# Changing a minibinder on a PepSY-like domain, one step at a time

Target, the beta-lactamase-inhibitor-like PepSY-like domain-containing protein from *Ferruginibacter* sp.: MKKLKTIFAAAALLVATSAFAASGPEKVSPTVKAAFEKNFGGVEHVNWQVSEDFYFATFILNSKETSVAYNDRGELVGTCRAIVATQLPLNVSLALSNKYGAYTVSKTATELTYDGETSYSVTAENGKQILKLKCYGNGSIVIDNKIKK

Starting design, an 84-residue minibinder: QKKFEEALGKQNFHMALKALKNGAPMFLNLKAKDGTYYTFYLSDGIVYAFELDEPPNSDTEVELSKAKEYDIEEFKKFYKKLSQ

The predicted pose of the binder on its target:
């Protein structure tokens, strides 16, 4: 029989450490908390959650829900927030108009940043289909979801 | 970015509820704990759910008439069960 059961104890300790870090603000490392306060100090009602390798802080900024994500080194690795379509960069709005001008595009969008790259998700609909479009700053557009009506 | 977006999906639940309450259209993609993929389309207070064998992409097409429909309270229960 393998001695992997002894390794289970070490792996269980690692999992238990992760489980203790998974809930509540007191489970978030001081490094991540300090980085958050430096970047977003003064926001109220911050809800912390840990998922996989990410520490998420969710709060209200300018009346919109905002989520930010840190790694365990205190580096800001991503953000996600609700925006309105009038907040889309002009290049994104032009790309949507040029390629999806025959669609009704949603008045809301989701802004996502990860590792320095920003994208925008919108819903576009015509008589035949409903699309989730992911738009990048260079004007490229990817279809993430397609529903036939 | 895929690993991040999957982790973020659990955090996007509150934005999805707000969109549903306001009638704003929104997509939400979820990988359930059992490995099943779901696409949720939220519009006009209704959630249209589609079960998939693999992550959706530009070639994946589902039919609206074949969706399971949920109201907001049914969606809360279903989503919570799948995302745990």
């Amino acid at each position: 029989m393998k001695k992997l059961k002894t390794i289970f104890a070490a792996a269980a300790l690692l999992v238990a450490t992760s489980a203790f870090a998974a809930s509540g603000p007191e489970k978030v490392s001081p490094t991540v908390k300090a980085a958050f306060e430096k970047n977003f100090g003064g926001v109220e009602h911050v809800n912390w959650q840990v998922s996989e390798d990410f520490y998420f802080a969710t709060f209200i900024l300018n009346s919109k829900e905002t989520s930010v994500a840190y790694n365990d080194r205190g580096e800001l690795v991503g953000t996600c927030r609700a925006i309105v379509a009038t907040q889309l960069p002009l290049n994104v709005s032009l790309a949507l108009s040029n390629k999806y001008g025959a669609y009704t595009v949603s008045k809301t969008a989701t802004e996502l940043t990860y590792d320095g790259e920003t994208s925008y998700s919108v819903t576009a609909e015509n008589g035949k289909q409903i699309l989730k479009l992911k738009c990048y700053g260079n004007g490229s557009i990817v279809i993430d979801n397609k529903i036939k009506k | 970015q895929k690993k991040f977006e999957e982790a973020l999906g659990k955090q996007n639940f509150h934005m999805a509820l707000k969109a549903l309450k306001n009638g704003a259209p929104m997509f939400l993609n979820l990988k359930a704990k059992d490995g099943t993929y779901y696409t949720f389309y939220l519009s006009d207070g209704i959630v249209y759910a589609f079960e998939l064998d693999e992550p959706p992409n530009s070639d994946t097409e589902v039919e609206l008439s074949k969706a399971k429909e949920y109201d907001i309270e049914e969606f809360k229960k279903f989503y919570k069960k799948l995302s745990q």

## The site

The binder lies across a largely β-stranded face of the target, and three parts of it make the contact. Its first helix covers a greasy patch built from the target's Phe54, Phe56, Ala69, Leu112 and Tyr114, and reaches the more polar Gln49, Ser51 and Glu65. Its strands, through Phe27, Asn29, Thr39, Tyr41 and Phe50, meet the target's Ile130, Lys132, Asn145 and Ile147. A loop from Ser58 to Leu64 runs along the target's Ile143 to Lys149, partly through backbone-to-backbone hydrogen bonds.

Both the structures and the verdicts on binding are computed, and no experiment stands behind them. Each step below was made on the working design, meaning the best one so far, and was compared with it.

## Step 1: p.Glu5Phe, p.Lys10His and p.Lys21Arg

All three changes fell on the binder's first helix. Glu5 held a salt bridge with the target's Lys134, Lys10 lightly touched Ser51, and Lys21 had no lasting contact with the target.

The set was predicted to improve binding, and it became the working design. Phe5 gave up the salt bridge and lay against Leu112 and Tyr114 instead. His10 and Arg21 made no lasting contact, the binder shifted, and Met15 lost its contact with Ala82. An aromatic ring probably suits this greasy patch better than a charge, though the three changes were not tested apart.

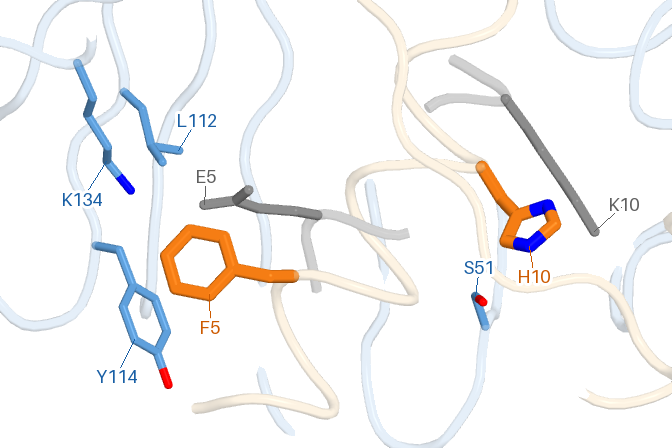
The p.Glu5Phe and p.Lys10His changes near the target's Ser51, Leu112, Tyr114 and Lys134, with the old side chains in gray, the new ones in orange and the target's residues in blue. Here and below, any dashes link polar atoms that lie close in one sampled model; the discussion ignores those that don't recur across predictions.

## Step 2: p.Gln11Met, p.Pro25Phe and p.Phe50Leu

Gln11, on the first helix, rested on the target's Phe56 and hydrogen-bonded to Thr58 and Ser67. Pro25, in a loop, touched Thr123, and Phe50, on the third strand, covered Ile147.

Together the changes were predicted to impair binding severely, so the working design stood. Met11 kept Phe56 and touched Ser67, but both hydrogen bonds were gone. Phe25 spread over Thr104, Ser106, Thr123 and Glu125, while Leu50 still met Ile147. The binder moved, and Phe27 gained contacts with Thr123 and Lys146. One likely cost is that methionine's apolar side chain could not replace glutamine's hydrogen bonds.

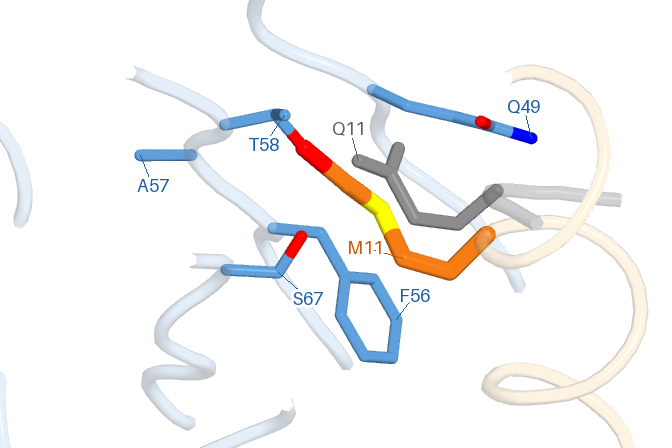
The p.Gln11Met change, with the target's Gln49, Phe56, Ala57, Thr58 and Ser67.

## Step 3: p.Ala7Val, p.Phe13Ala and p.Asn29Gln

Ala7 sat on the helix against the target's Ser51 and Phe56. Phe13 had no lasting target contact, and Asn29, on the first strand, hydrogen-bonded to Asn145.

Predicted binding dropped sharply, and none of the three was kept. Val7 met the same two residues as alanine had, and Ala13 touched nothing on the target. Gln29 traded Asn145 for a hydrogen bond to Lys132, plausibly because its side chain is longer. The binder also shifted, bringing Pro56 against Asn145. These contacts alone do not account for so large a loss.

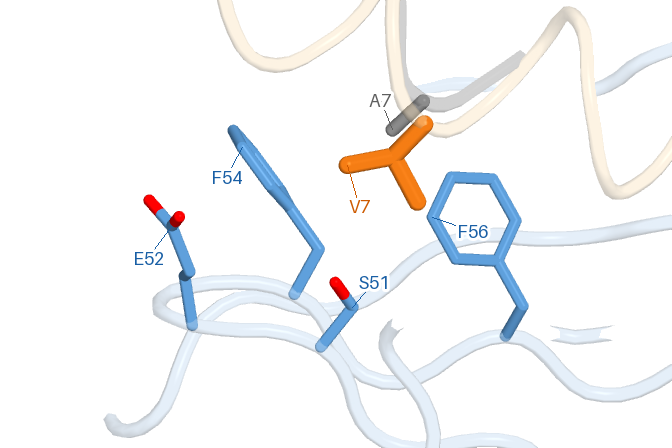
The p.Ala7Val change beside the target's Ser51, Glu52, Phe54 and Phe56.

## Step 4: p.Leu17Asp and p.Tyr79Asn

Neither residue was central to the interface. Leu17, on the first helix, had no lasting target contact, and Tyr79, on the second, only grazed the target's Val15.

The pair was predicted to impair binding, and the working design was unchanged. Asp17 and Asn79 made no lasting contacts, and the binder shifted. The contacts do not explain the result. Putting a charge in place of a greasy leucine may have disturbed the binder itself, but that is a guess.

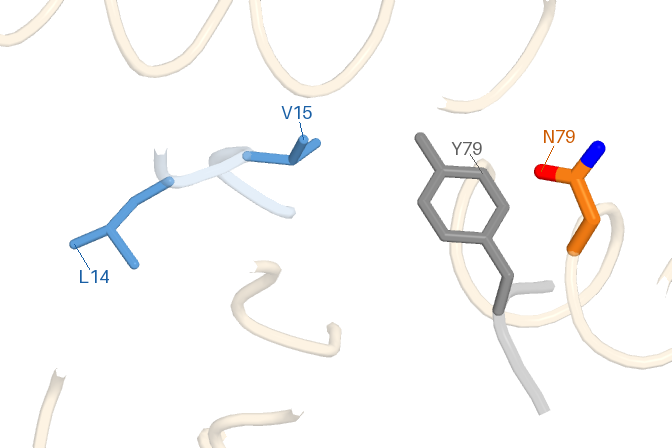
The p.Tyr79Asn change near the target's Leu14 and Val15.

## Step 5: p.Phe4Met, p.Phe13Gly and p.Arg21Lys

Phe4 was deep in the greasy patch, touching the target's Phe54, Phe56, Ala69, Val77 and Tyr114. Phe13 and Arg21 had no lasting target contact.

The model expected weaker binding, so these changes were dropped. Met4 kept only Phe54, and its neighbors Phe5 and Leu8 lost Leu112 as the binder moved. Gly13 and Lys21 stayed clear of the target. Methionine, lacking an aromatic ring, probably filled the patch less well, although the glycine may have contributed too.

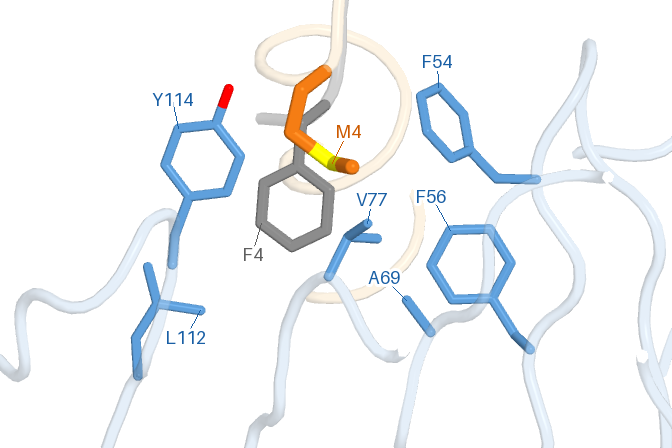
The p.Phe4Met change among the target's Phe54, Phe56, Ala69, Val77, Leu112 and Tyr114.

## Step 6: p.Thr39Tyr, p.Glu61Thr and p.Ser83His

Thr39, on the second strand, hydrogen-bonded to the target's Asn145. Glu61, in the loop, lay against Lys146 and Lys148, and Ser83, near the binder's end, had no lasting contact.

This set was predicted to impair binding severely and went no further. Tyr39 actually gained contacts, resting on Asn145 and hydrogen-bonding to it and to the backbone of Lys146. Thr61 still touched both lysines, and His83 reached the target's Phe20. The binder shifted, and Ser58 lost Ile143. Removing a negative charge beside two lysines is a plausible part of the cost.

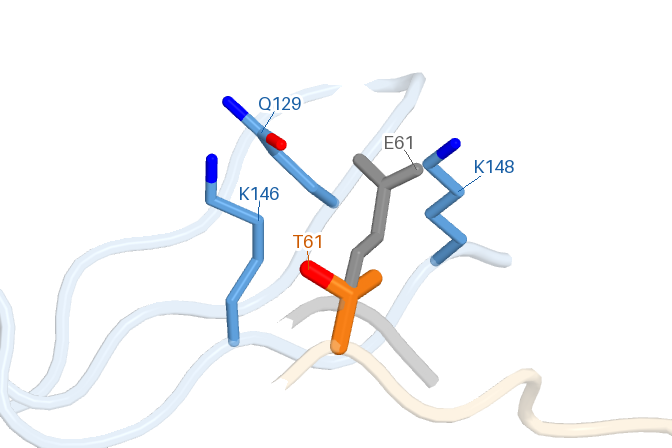
The p.Glu61Thr change near the target's Gln129, Lys146 and Lys148.

## Step 7: p.Gln11Gly and p.Met26Phe

Gln11 was back in its original role, resting on the target's Phe56 and hydrogen-bonding to Thr58 and Ser67. Met26, on the first strand, slightly touched Thr123.

Binding was predicted to improve, and both changes were carried forward. Gly11 hydrogen-bonded to Thr58 and Ser67 through its own backbone. Phe26 made only slight contact with Thr110 and Thr123. Nearby, His10 now met Ser51, and His14 met Asn47 and Thr58. With no side chain at position 11, the helix backbone was probably easier for the target to reach, but the share owed to Phe26 is unknown.

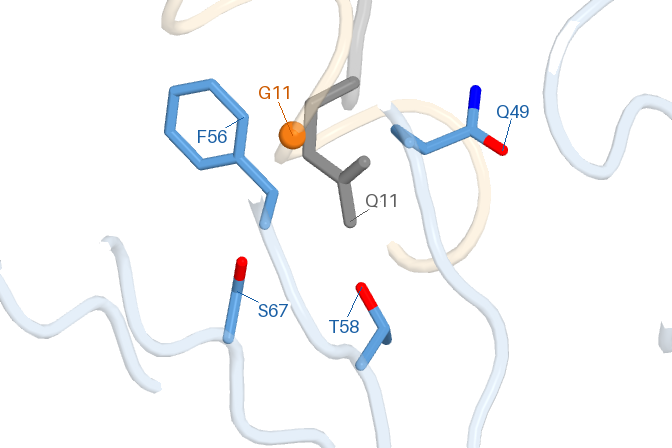
The p.Gln11Gly change, with the target's Gln49, Phe56, Thr58 and Ser67.

## Step 8: p.Tyr41His and p.Val62Ala

Tyr41, on the second strand, covered the target's Ile130 and Ile147. Val62, in the loop, touched Ile147 and paired backbone to backbone with Lys146 and Lys148.

Predicted binding was essentially unchanged, and the working design was kept. His41 held both isoleucines, probably because it too offers an aromatic ring. Ala62 kept Ile147 and the pairing with Lys148 but lost that with Lys146, and Glu61 let go of both lysines. In return, His14 hydrogen-bonded to Gln49, Met15 reached Thr110 and Phe27 reached Thr123.

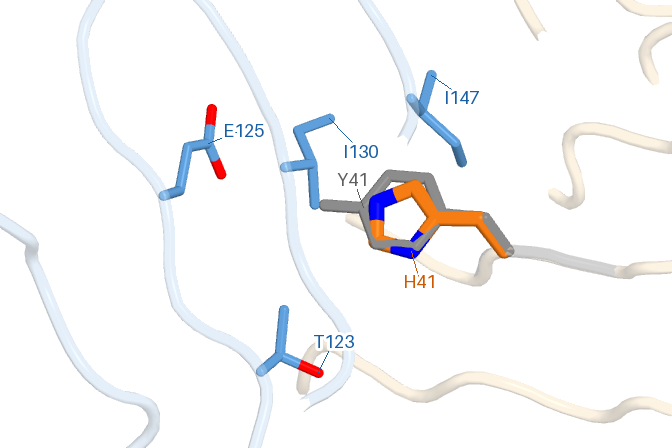
The p.Tyr41His change near the target's Thr123, Glu125, Ile130 and Ile147.

## Step 9: p.Phe4Leu, p.Ala7Gly and p.Tyr41Lys

Phe4 touched the target's Phe54, Phe56, Ala69, Leu112 and Tyr114. Ala7 lay against Ser51, Phe54 and Phe56, and Tyr41 covered Ile130 and Ile147.

The outcome was a large predicted loss of binding, and the set was discarded. The binder moved, leaving Leu4 against the target's Phe8 and Gly7 without lasting contact. Lys41 kept only Ile147. Gln1, Phe5 and Leu8 also lost contacts in the patch, while Lys18 gained a salt bridge with Glu65. Shrinking two apolar side chains likely weakened the helix's hold, though the lysine cannot be ruled out.

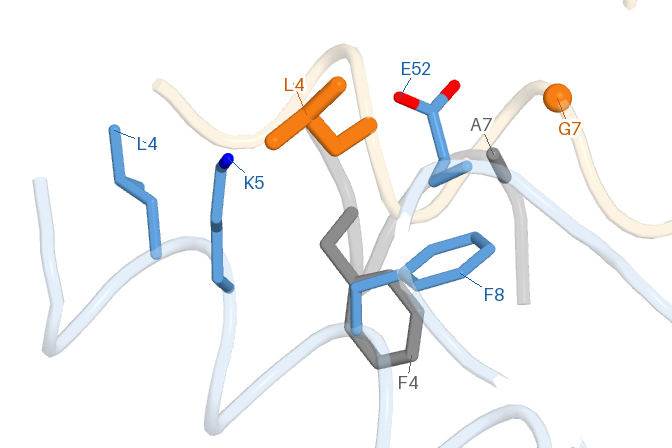
The p.Phe4Leu and p.Ala7Gly changes, with the old binder laid onto the new pose and the target's Leu4, Lys5, Phe8 and Glu52 drawn.

## Step 10: p.Gln1Ser, p.Lys76Gln and p.Gln84Asn

Gln1, at the binder's start, lay against the target's Tyr114. Lys76 and Gln84 had no lasting target contact.

The model saw no real difference, and the working design stayed in place. Ser1 met Tyr114 through a backbone hydrogen bond instead, Ala7 gained Glu52, and the other two positions remained clear of the target. The small serine probably gave up side-chain contact, with the backbone bond making up for it.

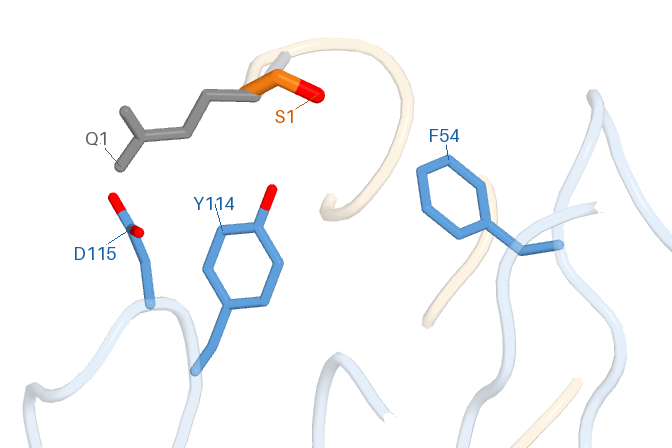
The p.Gln1Ser change beside the target's Phe54, Tyr114 and Asp115.

## Step 11: p.His10Leu and p.Asn12Trp

His10 rested on the target's Gln49 and Ser51. Asn12, also on the first helix, made slight contact with Ser67 and Cys80.

The pair was predicted to impair binding and was not adopted. Leu10 only skimmed Gln49 and Ser51, while Trp12 pressed on Cys80 and Leu112. Around them, Phe4 lost Leu112 and Gly11 lost both backbone hydrogen bonds, although Ala7 gained one to Ser51. The bulk of tryptophan may have displaced its neighbors.

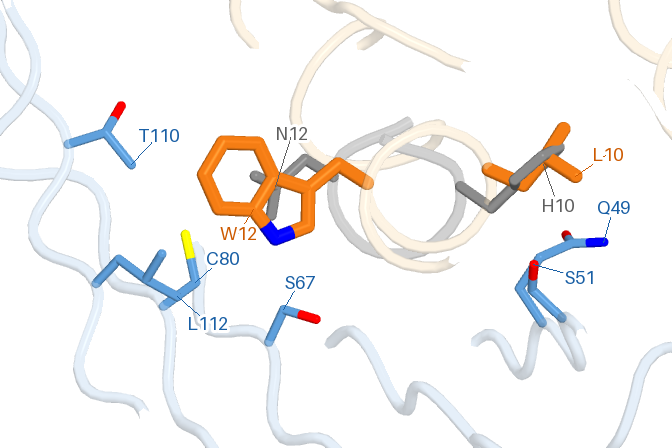
The p.His10Leu and p.Asn12Trp changes, with the target's Gln49, Ser51, Ser67, Cys80, Thr110 and Leu112.

## Step 12: p.Ala7Ser, p.Leu8Met and p.Asn12Thr

Ala7 touched the target's Ser51, Phe54 and Phe56, Leu8 touched Leu112, and Asn12 slightly touched Ser67 and Cys80.

Binding was predicted to hold level, so nothing was carried forward. Ser7 lost Phe54 but hydrogen-bonded to Ser51, both to its side chain and to its backbone. Met8 kept Leu112, and Thr12 settled on Cys80. Serine is still small and adds a polar group beside a polar residue, which may have balanced the lost contact.

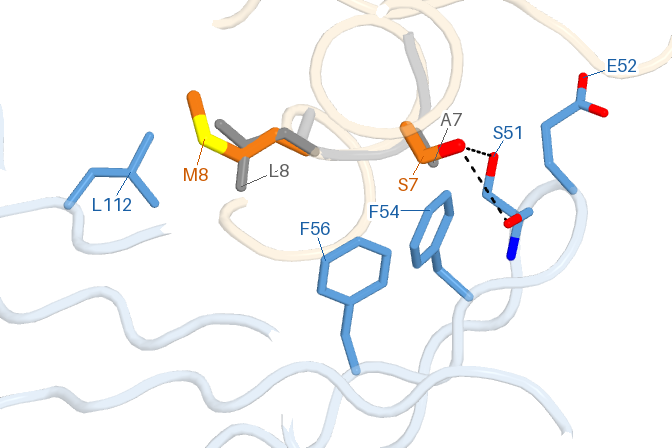
The p.Ala7Ser and p.Leu8Met changes near the target's Ser51, Glu52, Phe54, Phe56 and Leu112.

## Step 13: p.Phe50Trp and p.Glu63Asp

Phe50 covered the target's Ile147, and Glu63, in the loop, slightly touched Ile147 and Lys148.

Again there was no meaningful predicted change, and the working design remained. Trp50 still covered Ile147, and Asp63 kept a light touch on Lys148. Ala24 gained Thr108, and Ser58 gained a backbone hydrogen bond to Lys146. Both swaps preserved the chemistry, one aromatic for another and one acid for another, which probably explains the tie.

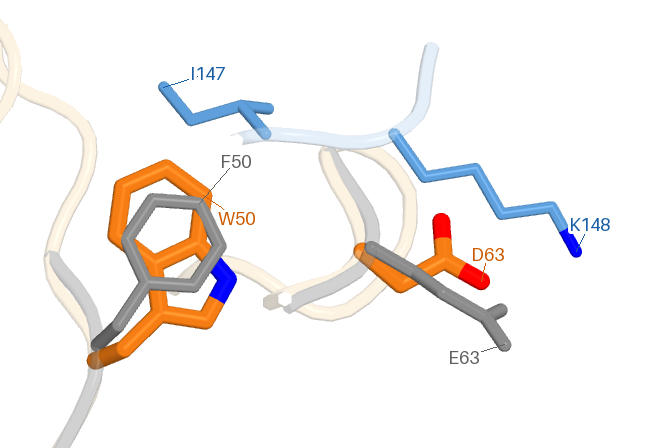
The p.Phe50Trp and p.Glu63Asp changes beside the target's Ile147 and Lys148.

## Step 14: p.Gly11Leu, p.Met15Arg and p.Leu64Ser

Gly11 made backbone hydrogen bonds to the target's Thr58 and Ser67. Met15 lay against Glu65, Cys80, Arg81 and Ala82. Leu64 touched Ile147 and Lys149 and paired backbone to backbone with Lys148.

The trio was predicted to impair binding and was set aside. Arg15 formed a salt bridge with Glu65 and hydrogen bonds to Ser67 and the backbone of Cys80. Ser64 kept its pairing and added a side-chain hydrogen bond to Lys148's backbone, but lost Ile147. Leu11 touched Phe56 without the backbone bonds. The binder shifted, and Ala7, His10 and His14 each lost a contact. The new polar contacts apparently did not make up for these losses.

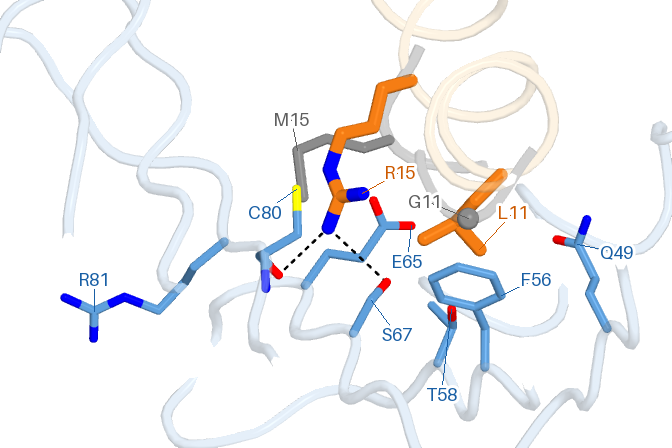
The p.Gly11Leu and p.Met15Arg changes, with the target's Gln49, Phe56, Thr58, Glu65, Ser67, Cys80 and Arg81.

## Step 15: p.Met15Asn, p.Phe27Tyr and p.Tyr79Ser

Met15 covered the target's Glu65, Cys80, Arg81 and Ala82. Phe27 lay across Ile130, Leu131, Lys132, Asn145 and Ile147, and Tyr79 lightly touched Gln49.

Predicted binding fell steeply, and the working design was retained. Asn15 lost all four contacts and only grazed the target's Leu13 and Leu14. Tyr27 kept every contact phenylalanine had made, and Ser79 made none. The binder moved, costing Phe4, His10 and Gly11 one contact each. Asparagine, shorter and more polar, probably could not cover methionine's patch.

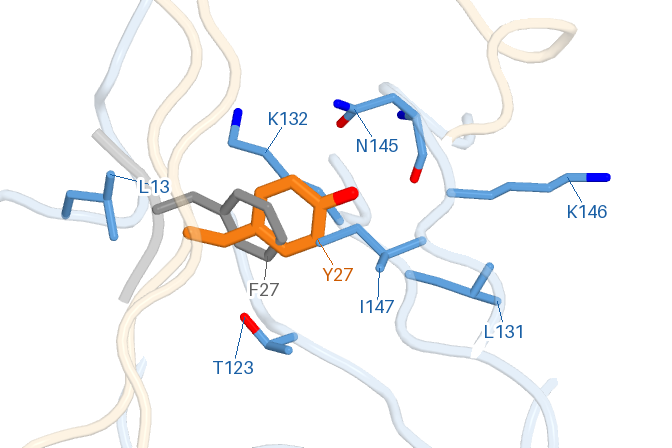
The p.Phe27Tyr change near the target's Leu13, Thr123, Leu131, Lys132, Asn145, Lys146 and Ile147.

## Step 16: p.Asn12His, p.Ser58Met and p.Glu63Gln

Asn12 slightly touched the target's Ser67 and Cys80, Ser58 lay against Ile143, and Glu63 lightly touched Ile147 and Lys148.

The prediction was level with the working design, which was kept. His12 rested on Cys80, Met58 stayed on Ile143, and Gln63 made only light contacts. Glu61 lost Lys146, and Val62 lost its pairing there. These positions probably tolerate change because their side chains carry little of the contact.

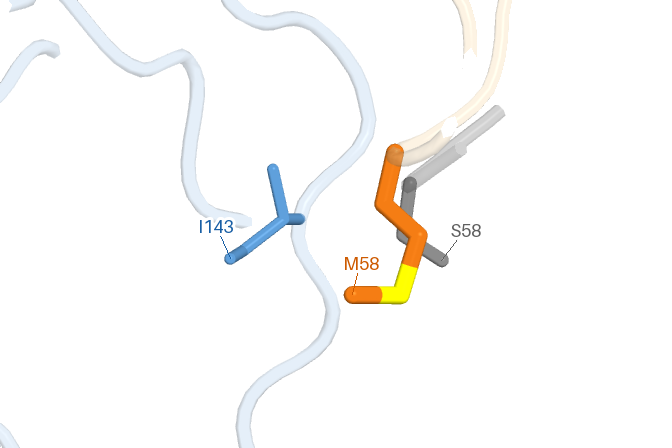
The p.Ser58Met change beside the target's Ile143.

## Step 17: p.Phe13His, p.Tyr41Thr and p.Leu64Met

Phe13 had no lasting target contact. Tyr41 covered the target's Ile130 and Ile147, and Leu64 touched Ile147 and Lys149 while pairing with Lys148.

This set was predicted to impair binding, and it was not kept. His13 hydrogen-bonded to Gln49, and Met64 reproduced all of leucine's contacts. Thr41 lost Ile130, Gly11 lost both backbone hydrogen bonds, and Met15 lost Ala82. Threonine, small and without a ring, probably covered the isoleucines poorly.

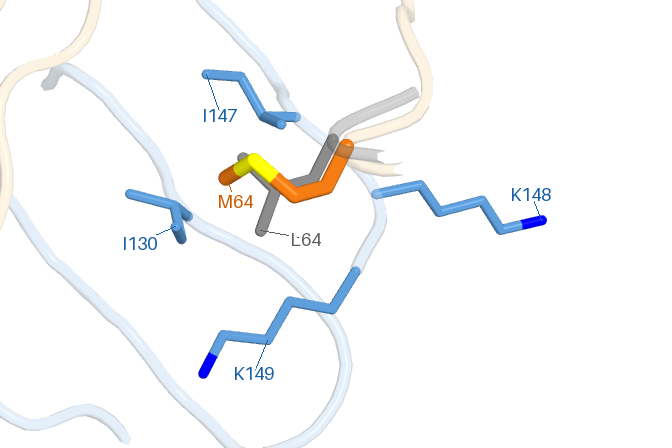
The p.Leu64Met change near the target's Ile130, Ile147, Lys148 and Lys149.

## The final design

The best design was the one from step 7. It carries p.Glu5Phe, p.Lys10His, p.Lys21Arg, p.Gln11Gly and p.Met26Phe, and its predicted binding is much better than the start's.

Final design: QKKFFEALGHGNFHMALKALRNGAPFFLNLKAKDGTYYTFYLSDGIVYAFELDEPPNSDTEVELSKAKEYDIEEFKKFYKKLSQ

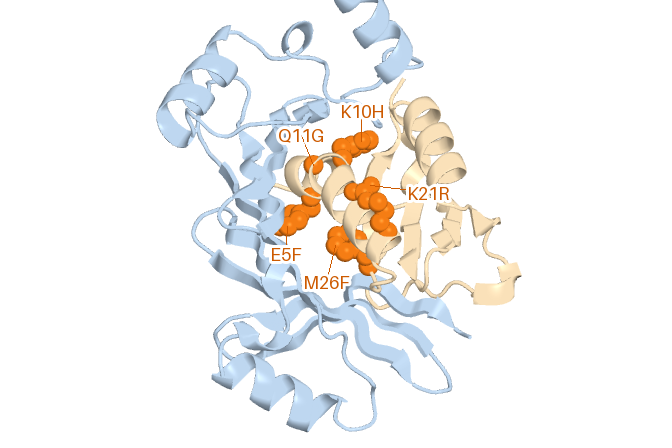
The whole final complex, with the target in pale blue, the binder in pale orange and the side chains that differ from the start as orange spheres.

## What this target wants from a binder

The predictions favor a first helix that is aromatic where it meets the target's Phe54, Phe56, Leu112 and Tyr114. That means phenylalanine at binder positions 4 and 5. Position 7 should stay small: alanine and serine held up, while valine and glycine appeared only in sets that fell sharply. Position 11 favors glycine, whose backbone can bond to Thr58 and Ser67; methionine and leucine both came with losses. Position 15 favors methionine over arginine or asparagine.

On the strands, an aromatic residue at position 41 should cover Ile130 and Ile147, and tyrosine and histidine both served. Phenylalanine or tryptophan suits position 50. Asn29 and Thr39, which bond to Asn145, are best left alone. In the loop, the backbone pairing with Lys146 and Lys148 is worth keeping, as is an acid at position 61, while positions 58, 62 and 63 look forgiving.

The main things to avoid are a lysine or threonine at position 41, a tryptophan at position 12, and polar gains bought by giving up greasy contact. Phe13 also deserves caution, since all three sets that replaced it were predicted to bind less well, though it hardly meets the target. Most of these changes were tested in company, so each lesson is a lead to test singly.